Q: What is the target?

A: It is a precorrin methylase from Falsigemmobacter, possibly just one domain of it. The binder is a nanobody of 125 residues.

Q: The sequences are these.

Target: MRVVLGLGLREHADLAGFYDLTARLSAPQDCAIAVPEFRRHLPLIAVLRGLGRQLTLIPRTTLSGVPTMSQSARSLAAYGTGSVAEACALIACPGGVILQPARRSFDNRLTGALAQAPFDAPIINERPHP

Starting binder: EVQLVESGGGLVQPGGSLRLSCAASGFTFGLSYIAWFRQAPGKEREGVSGISPAVGITYYADSVKGRFTISSDNAKNTVYLQMNSLRPEDTAVYYCARRPLRTRGSGGISGYTYWGKGTLVTVSS

This is the structural model for those sequences.
């Protein structure tokens, strides 16, 4: 199963918060990470790239209208989606669904969610159960 | 109304190339996954390749990796499948299909709720 971690980031988000968040989500150690393009300047992004993590930048314009399990009024007003983290995860995980809805790091500077798809989705054939 | 219209199928010799097109309408192109499926006579429909037009993330079945290339032209709401080095086992009806983004449901073929009518590709001497 392929897993993508979607992130919402605030100023001063750091690696300690990232490891706290991935532990709370039980994120696979090398899963792909999706981040909002408008946050690409934050120091944590460069740190994650330096650690060899795969990052996908999600354009702001794609966030509006993405369905989410979490319904943040702030996120809806600002971005047109209930959760930036969940939206990023879904956009970067073709064929995926939410595995872990949005959670916050201990310092509230990061929000994360997991999306999951079958390996090689969207192209895997599905068989009904007896 | 969501519509997906495939074109570009035909008869081609082994080793040849074809380019399939899927013209899409009736939905927000960036809020979907678009994929090509194929069905050979007597076989189940199988996934070939897919794309997330919003971010350009692509997927390929192992049997077509290195030979087929999926792409999109977001200005034209069109997805392309470039098929090179065609083999007789690539003979099938090729369908374009759409999966909306969603929080729950199937990640497999049953999650594709909109389908084109298909275009026939025949690879034969």

Where is the site?

A: It is mostly loops, around target residues 64–69, 94–96 and 118–127, flanked by helical Leu90 and Ile91 and the strand residues Ile58, Val97 and Ile98. Numbering runs sequentially along each chain, not by an antibody scheme. All structures and binding effects here are computed and would need experiments to confirm them.

Q: Is there any binding benefit from R99I in the binder's CDR3?

A: Yes, a predicted benefit, so it is carried forward. Arg99 hydrogen-bonds to the backbone of target Gly95 and Gly96, whereas Ile99 makes no lasting contact. However, binder Leu101 now reaches target Ile91, and binder Arg102 rests against target Val97. Removing the long, charged side chain may let the loop settle onto these nonpolar residues.

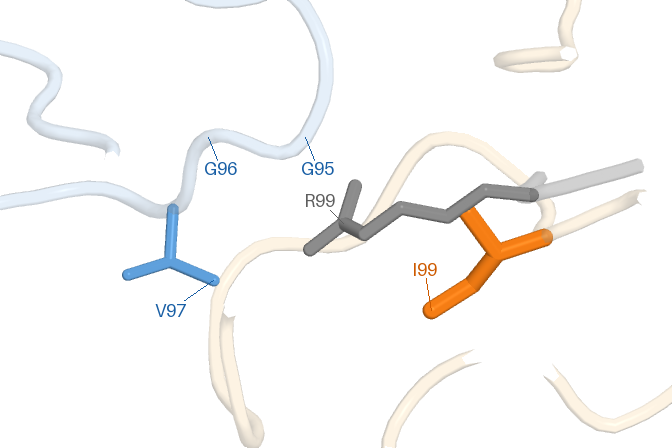
R99I beside target Gly95, Gly96 and Val97, with the old side chain gray, the new one orange and the target's residues blue. The close-ups each come from a single predicted structure, whose polar contacts are dashed; only those that persist from model to model count as bonds in the text.

Q: Would it bind better or worse after V55I in CDR2 and G105L in CDR3?

A: Far worse, by prediction, and no reliable pose emerges. Binder Val55 sits against target Ile58 and Ile91, while binder Gly105 grazes target Val97. Both mutations add bulk, and one removes a flexible glycine, but their effects can't be separated.

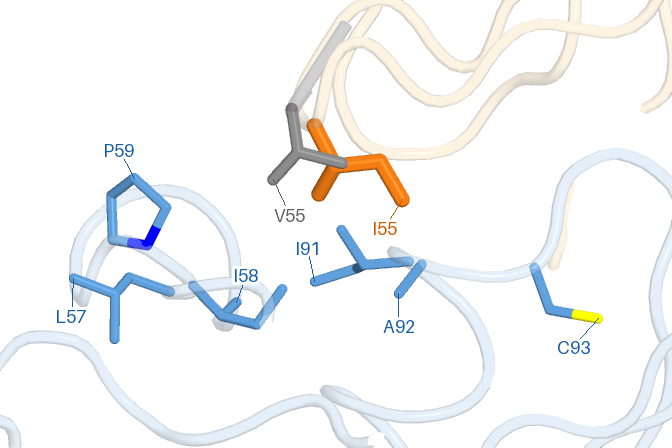
V55I, overlaid on the earlier design's pose, near target Ile58 and Ile91.

Q: How would binding shift with Y33L in CDR1?

A: It would probably weaken sharply. Binder Tyr33 hydrogen-bonds to the backbone of target Leu90 and Cys93 and lies against Cys93, Pro94 and Gly95. Leucine, with neither ring nor hydroxyl, touches only Pro94 and Pro122. The pose moves, and binder Ser52 loses its hydrogen bond to the backbone of target Ile91. Leucine may fit this proline-rich surface less well than a flat ring.

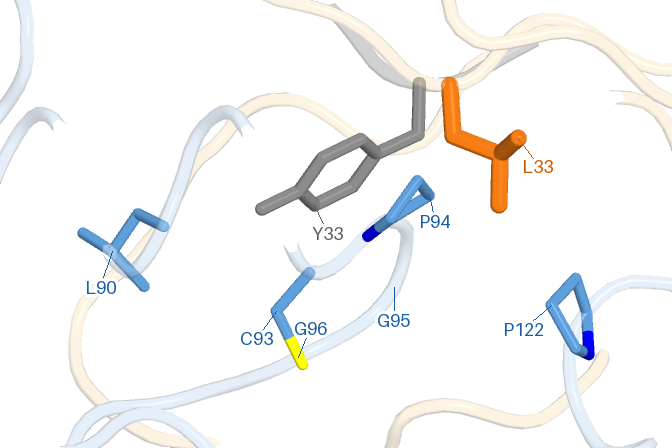
Y33L near target Leu90, Cys93, Pro94 and Pro122.

Q: Would G108K with I109H, both in CDR3, leave it binding any differently from the best design so far?

A: Yes, more weakly in the model. Binder Gly108 skims target Pro118, and Ile109 has had no stable contact since R99I. In a shifted pose, both new residues brush target Pro67, and the lysine also Thr68 and Gln71. Binder Arg104 gains hydrogen bonds to the backbone of target Ile98 and Leu99, but binder Leu101 leaves target Ile91 and binder Thr103 stops packing on Ile98. That lost packing may outweigh the new bonds, though neither mutation can be singled out.

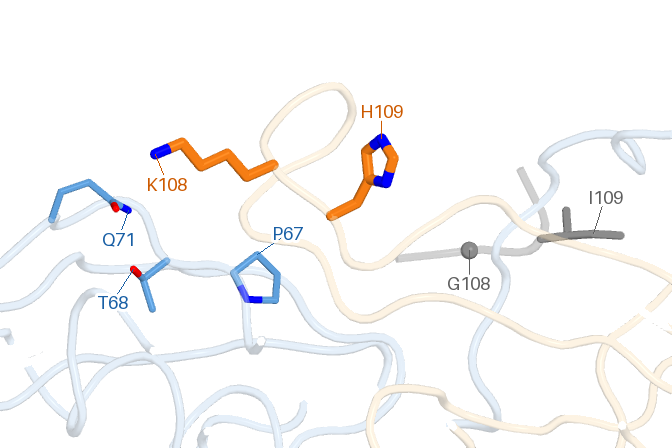
G108K and I109H near target Pro67, Thr68 and Gln71, with the old binder overlaid on the new pose.

Q: Would you expect L101F in CDR3 to help it engage the target?

A: No, it should hinder engagement. Phenylalanine keeps the leucine's contacts with target Val66 and Ile91 and adds Pro67, but the binder is repositioned. The rigid ring perhaps suits this nonpolar patch less well, despite touching more of it.

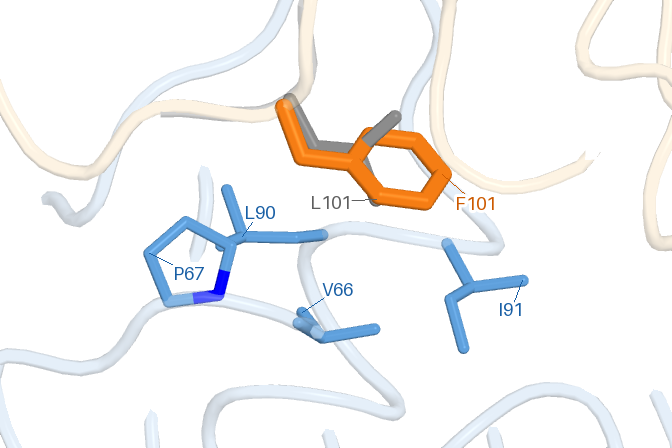
L101F among target Val66, Pro67 and Ile91.

Q: Any binding benefit from R104K in CDR3?

A: No benefit and no harm is predicted, so Arg104 stays. The pose shifts, but either residue lies against target Met69. Both have a long hydrocarbon stem, which is probably what the methionine needs.

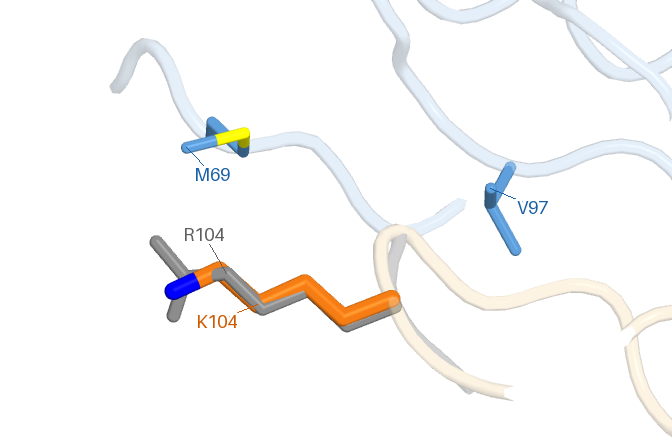
R104K beside target Met69 and Val97.

Q: Would it bind better or worse after V55W in CDR2?

A: Much worse, the prediction says. Tryptophan keeps the valine's contacts with target Ile58 and Ile91, adds Thr56 and Pro59, and hydrogen-bonds to the backbone of Leu57. But the binder moves: its Ser52 loses the bond to target Ile91, its Ala54 leaves Thr62, and its Ile57 leaves Thr56. The large ring seems to gain contacts by prying its neighbours away.

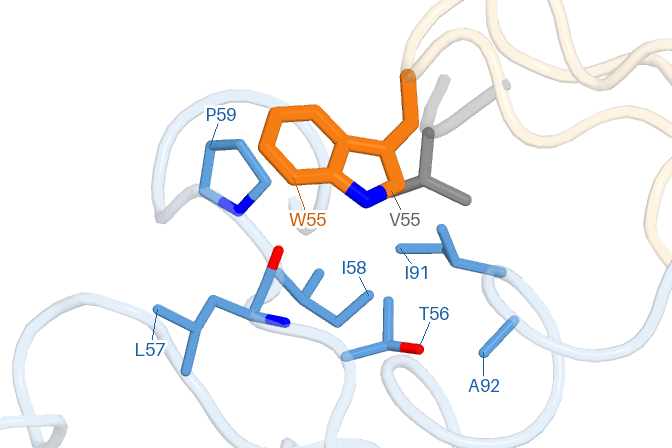
V55W near target Thr56, Leu57, Ile58, Pro59 and Ile91.

Q: How would binding shift if the binder took on S110Y in CDR3?

A: It would likely weaken a great deal. Ser110 has no consistent contact, and tyrosine only brushes target Ile124 and Asn125. The pose changes, bringing binder Tyr59 against target Asp120 and Ala121. These contacts don't account for so large a drop.

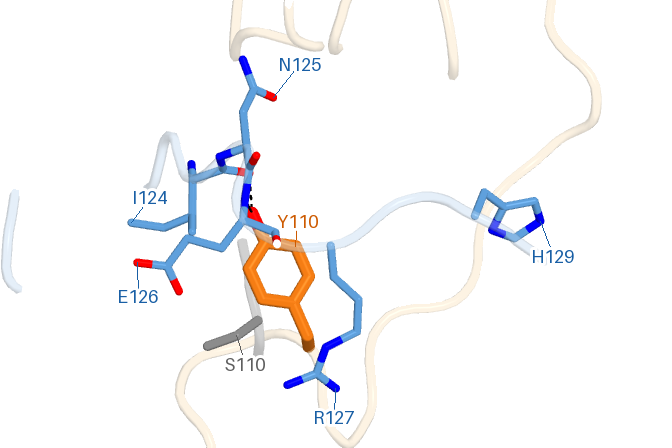
S110Y near target Ile124, Asn125 and Glu126.

Q: Would Y59D in CDR2 with G107L in CDR3 leave it binding any differently?

A: Yes, far more weakly by prediction, with no dependable pose. Binder Tyr59 lightly touches target Pro94, Phe119 and Asp120, and binder Gly107 grazes target Pro118. An aspartate might be repelled by Asp120, or leucine might strain the loop; this round can't tell which.

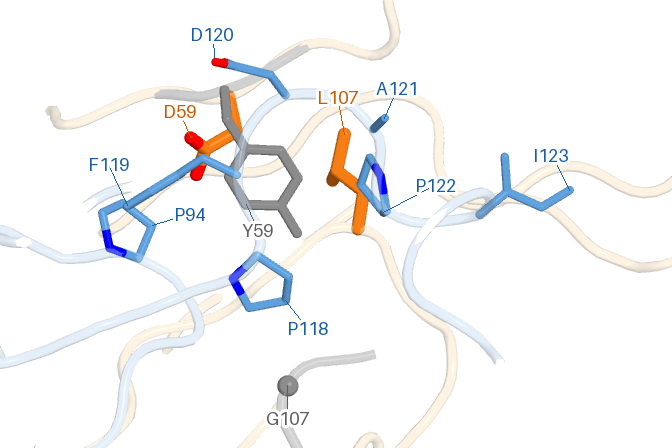
Y59D and G107L, overlaid on the earlier design's pose, near target Pro94, Pro118, Phe119 and Asp120.

Q: Would you expect R102T in CDR3 to help?

A: No, it should badly hinder engagement, and the model cannot place the binder with confidence. Arg102 lies against target Val97. Short, branched threonine may fail to reach it or may alter the loop's shape.

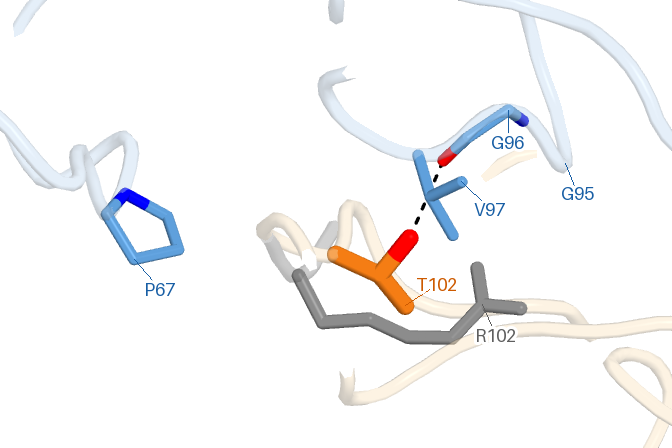
R102T near target Pro67, Gly95 and Val97.

Q: Any binding benefit from I109K in CDR3?

A: None. It's a large predicted liability, leaving no convincing pose. Ile109 isn't steadily touching the target, so lost contacts can't explain it. The isoleucine may instead support the loop's own structure in a way charged lysine cannot.

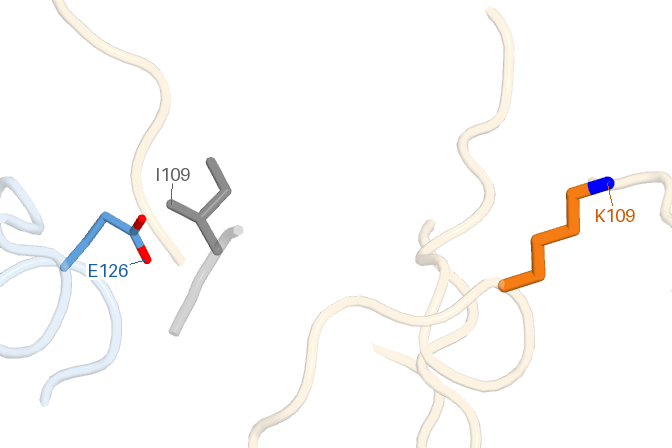
I109K, overlaid on the earlier design's pose, near target Glu126.

Q: Would it bind better or worse after T103R in CDR3?

A: Worse, according to the model. Thr103 nestles among target Pro67, Thr68, Met69 and Ile98, with a backbone-to-backbone hydrogen bond to Ile98. Arginine keeps that bond, but the pose shifts and it no longer packs on Pro67 or Ile98. A compact side chain seems to fill this niche better.

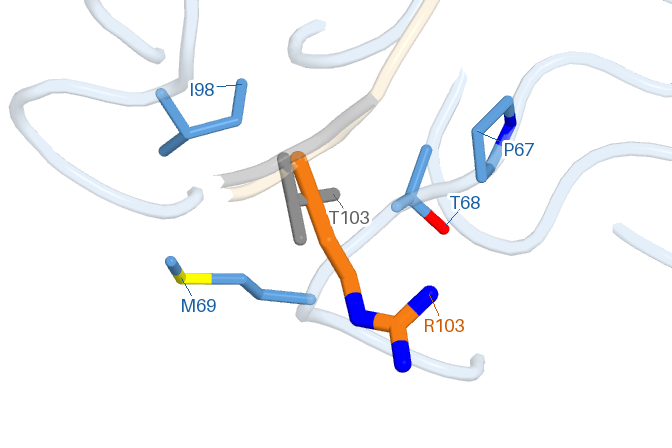
T103R among target Pro67, Thr68, Met69 and Ile98.

Q: How would binding shift with S52V in CDR2?

A: It would probably weaken greatly, with no trustworthy pose. Binder Ser52 hydrogen-bonds to the backbone of target Ile91. Valine's side chain can't do that, and its extra bulk may crowd a close approach to the target.

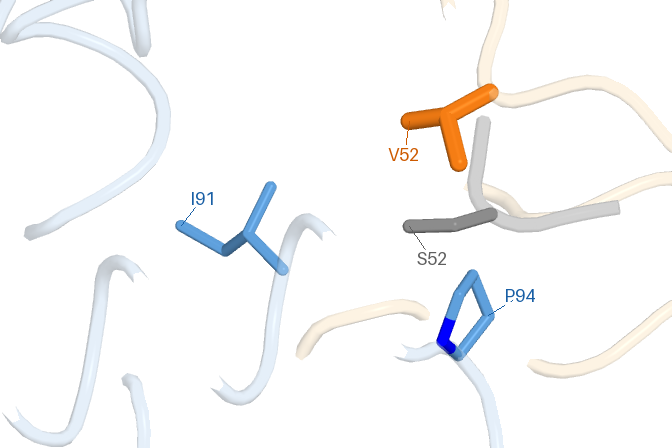
S52V near target Ile91 and Pro94.

Q: Would I109Y in CDR3 leave it binding any differently?

A: Yes, much more weakly in the prediction, and again the pose is unresolved. No steady target contact is at stake. Since tyrosine fares as poorly as lysine, charge alone is an unlikely cause, and isoleucine's shape may matter to the loop.

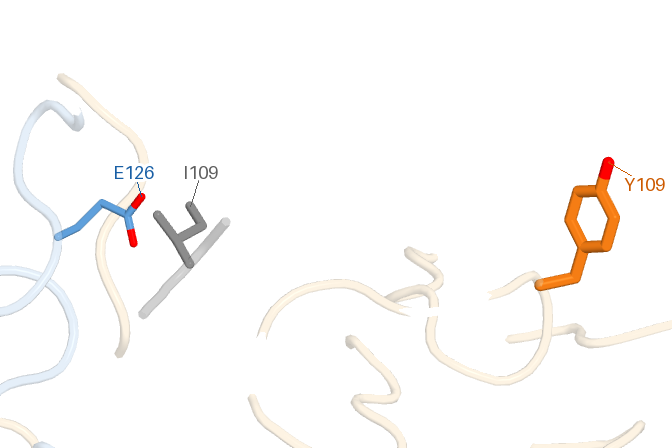
I109Y, overlaid on the earlier design's pose, near target Glu126.

Q: Would you expect Y33F in CDR1 with S106V in CDR3 to help?

A: Yes, the pair should help, and both are kept. Phe33 gives up the tyrosine's hydrogen bonds and rests on target Pro94 and Pro122. Position 106 makes no lasting contact before or after. In the shifted pose, binder Tyr59 packs on target Ala121 and Ile123, and binder Arg102 hydrogen-bonds to the backbone of Gly95. Binder Ile57 leaves target Thr56 and Pro94, and binder Ser52 loses its bond to Ile91, so that bond appears dispensable.

Leu33 touches the same prolines yet fares far worse, which hints that the aromatic ring matters. Without either mutation alone, though, the credit can't be assigned.

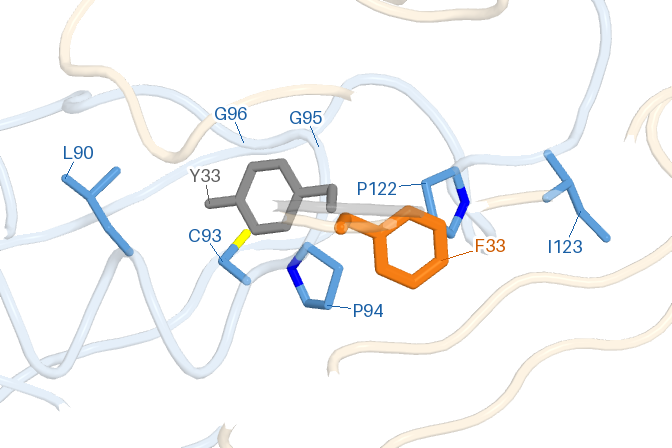
Y33F near target Cys93, Pro94, Gly95 and Pro122.

Q: Which design is best overall?

A: The one carrying Y33F, R99I and S106V, which is predicted to bind better than the start, with a confidently modelled interface.

Its sequence: EVQLVESGGGLVQPGGSLRLSCAASGFTFGLSFIAWFRQAPGKEREGVSGISPAVGITYYADSVKGRFTISSDNAKNTVYLQMNSLRPEDTAVYYCARIPLRTRGVGGISGYTYWGKGTLVTVSS

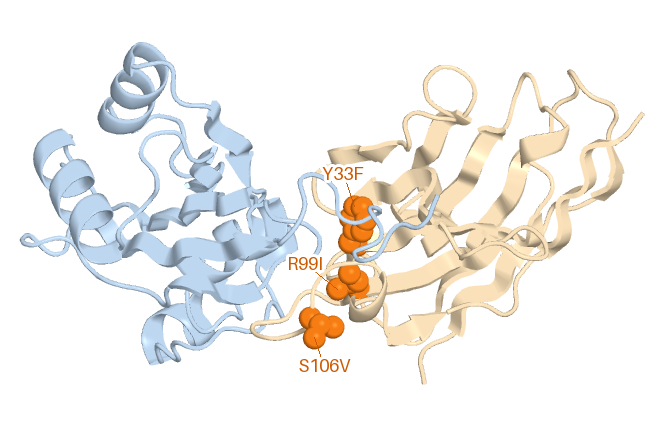
The whole final complex, with the target pale blue, the binder pale orange and the side chains that differ from the start as orange spheres.

Q: What does this target want from a binder?

A: The predictions favor modest nonpolar side chains on its hydrophobic patches: binder Leu31 on target Gly65 and Val66, Leu101 on Val66 and Ile91, Val55 on Ile91, and Ala54 on Thr62. The target's Pro94 and Pro122 region takes aromatic rings, supplied by binder Phe33, Tyr59 and Tyr112.

In CDR3, they favor Arg102 against target Val97 and the Gly95 backbone, compact Thr103 pairing its backbone with target Ile98, and a long arginine or lysine at 104 against target Met69. At the edge, binder Ser110 and framework Arg45 hydrogen-bond to target Glu126 and Asn125, respectively. Isoleucine is favored at binder positions 99 and 109, even without steady target contact.

The predictions argue against extra bulk at binder positions 52, 55, 101, 103 and 110, leucine at 33, and threonine at 102. Replacing the CDR3 glycines looks risky too, though they change only in paired mutations. Above all, they discourage enlarging a side chain for extra contacts when it unseats its neighbours.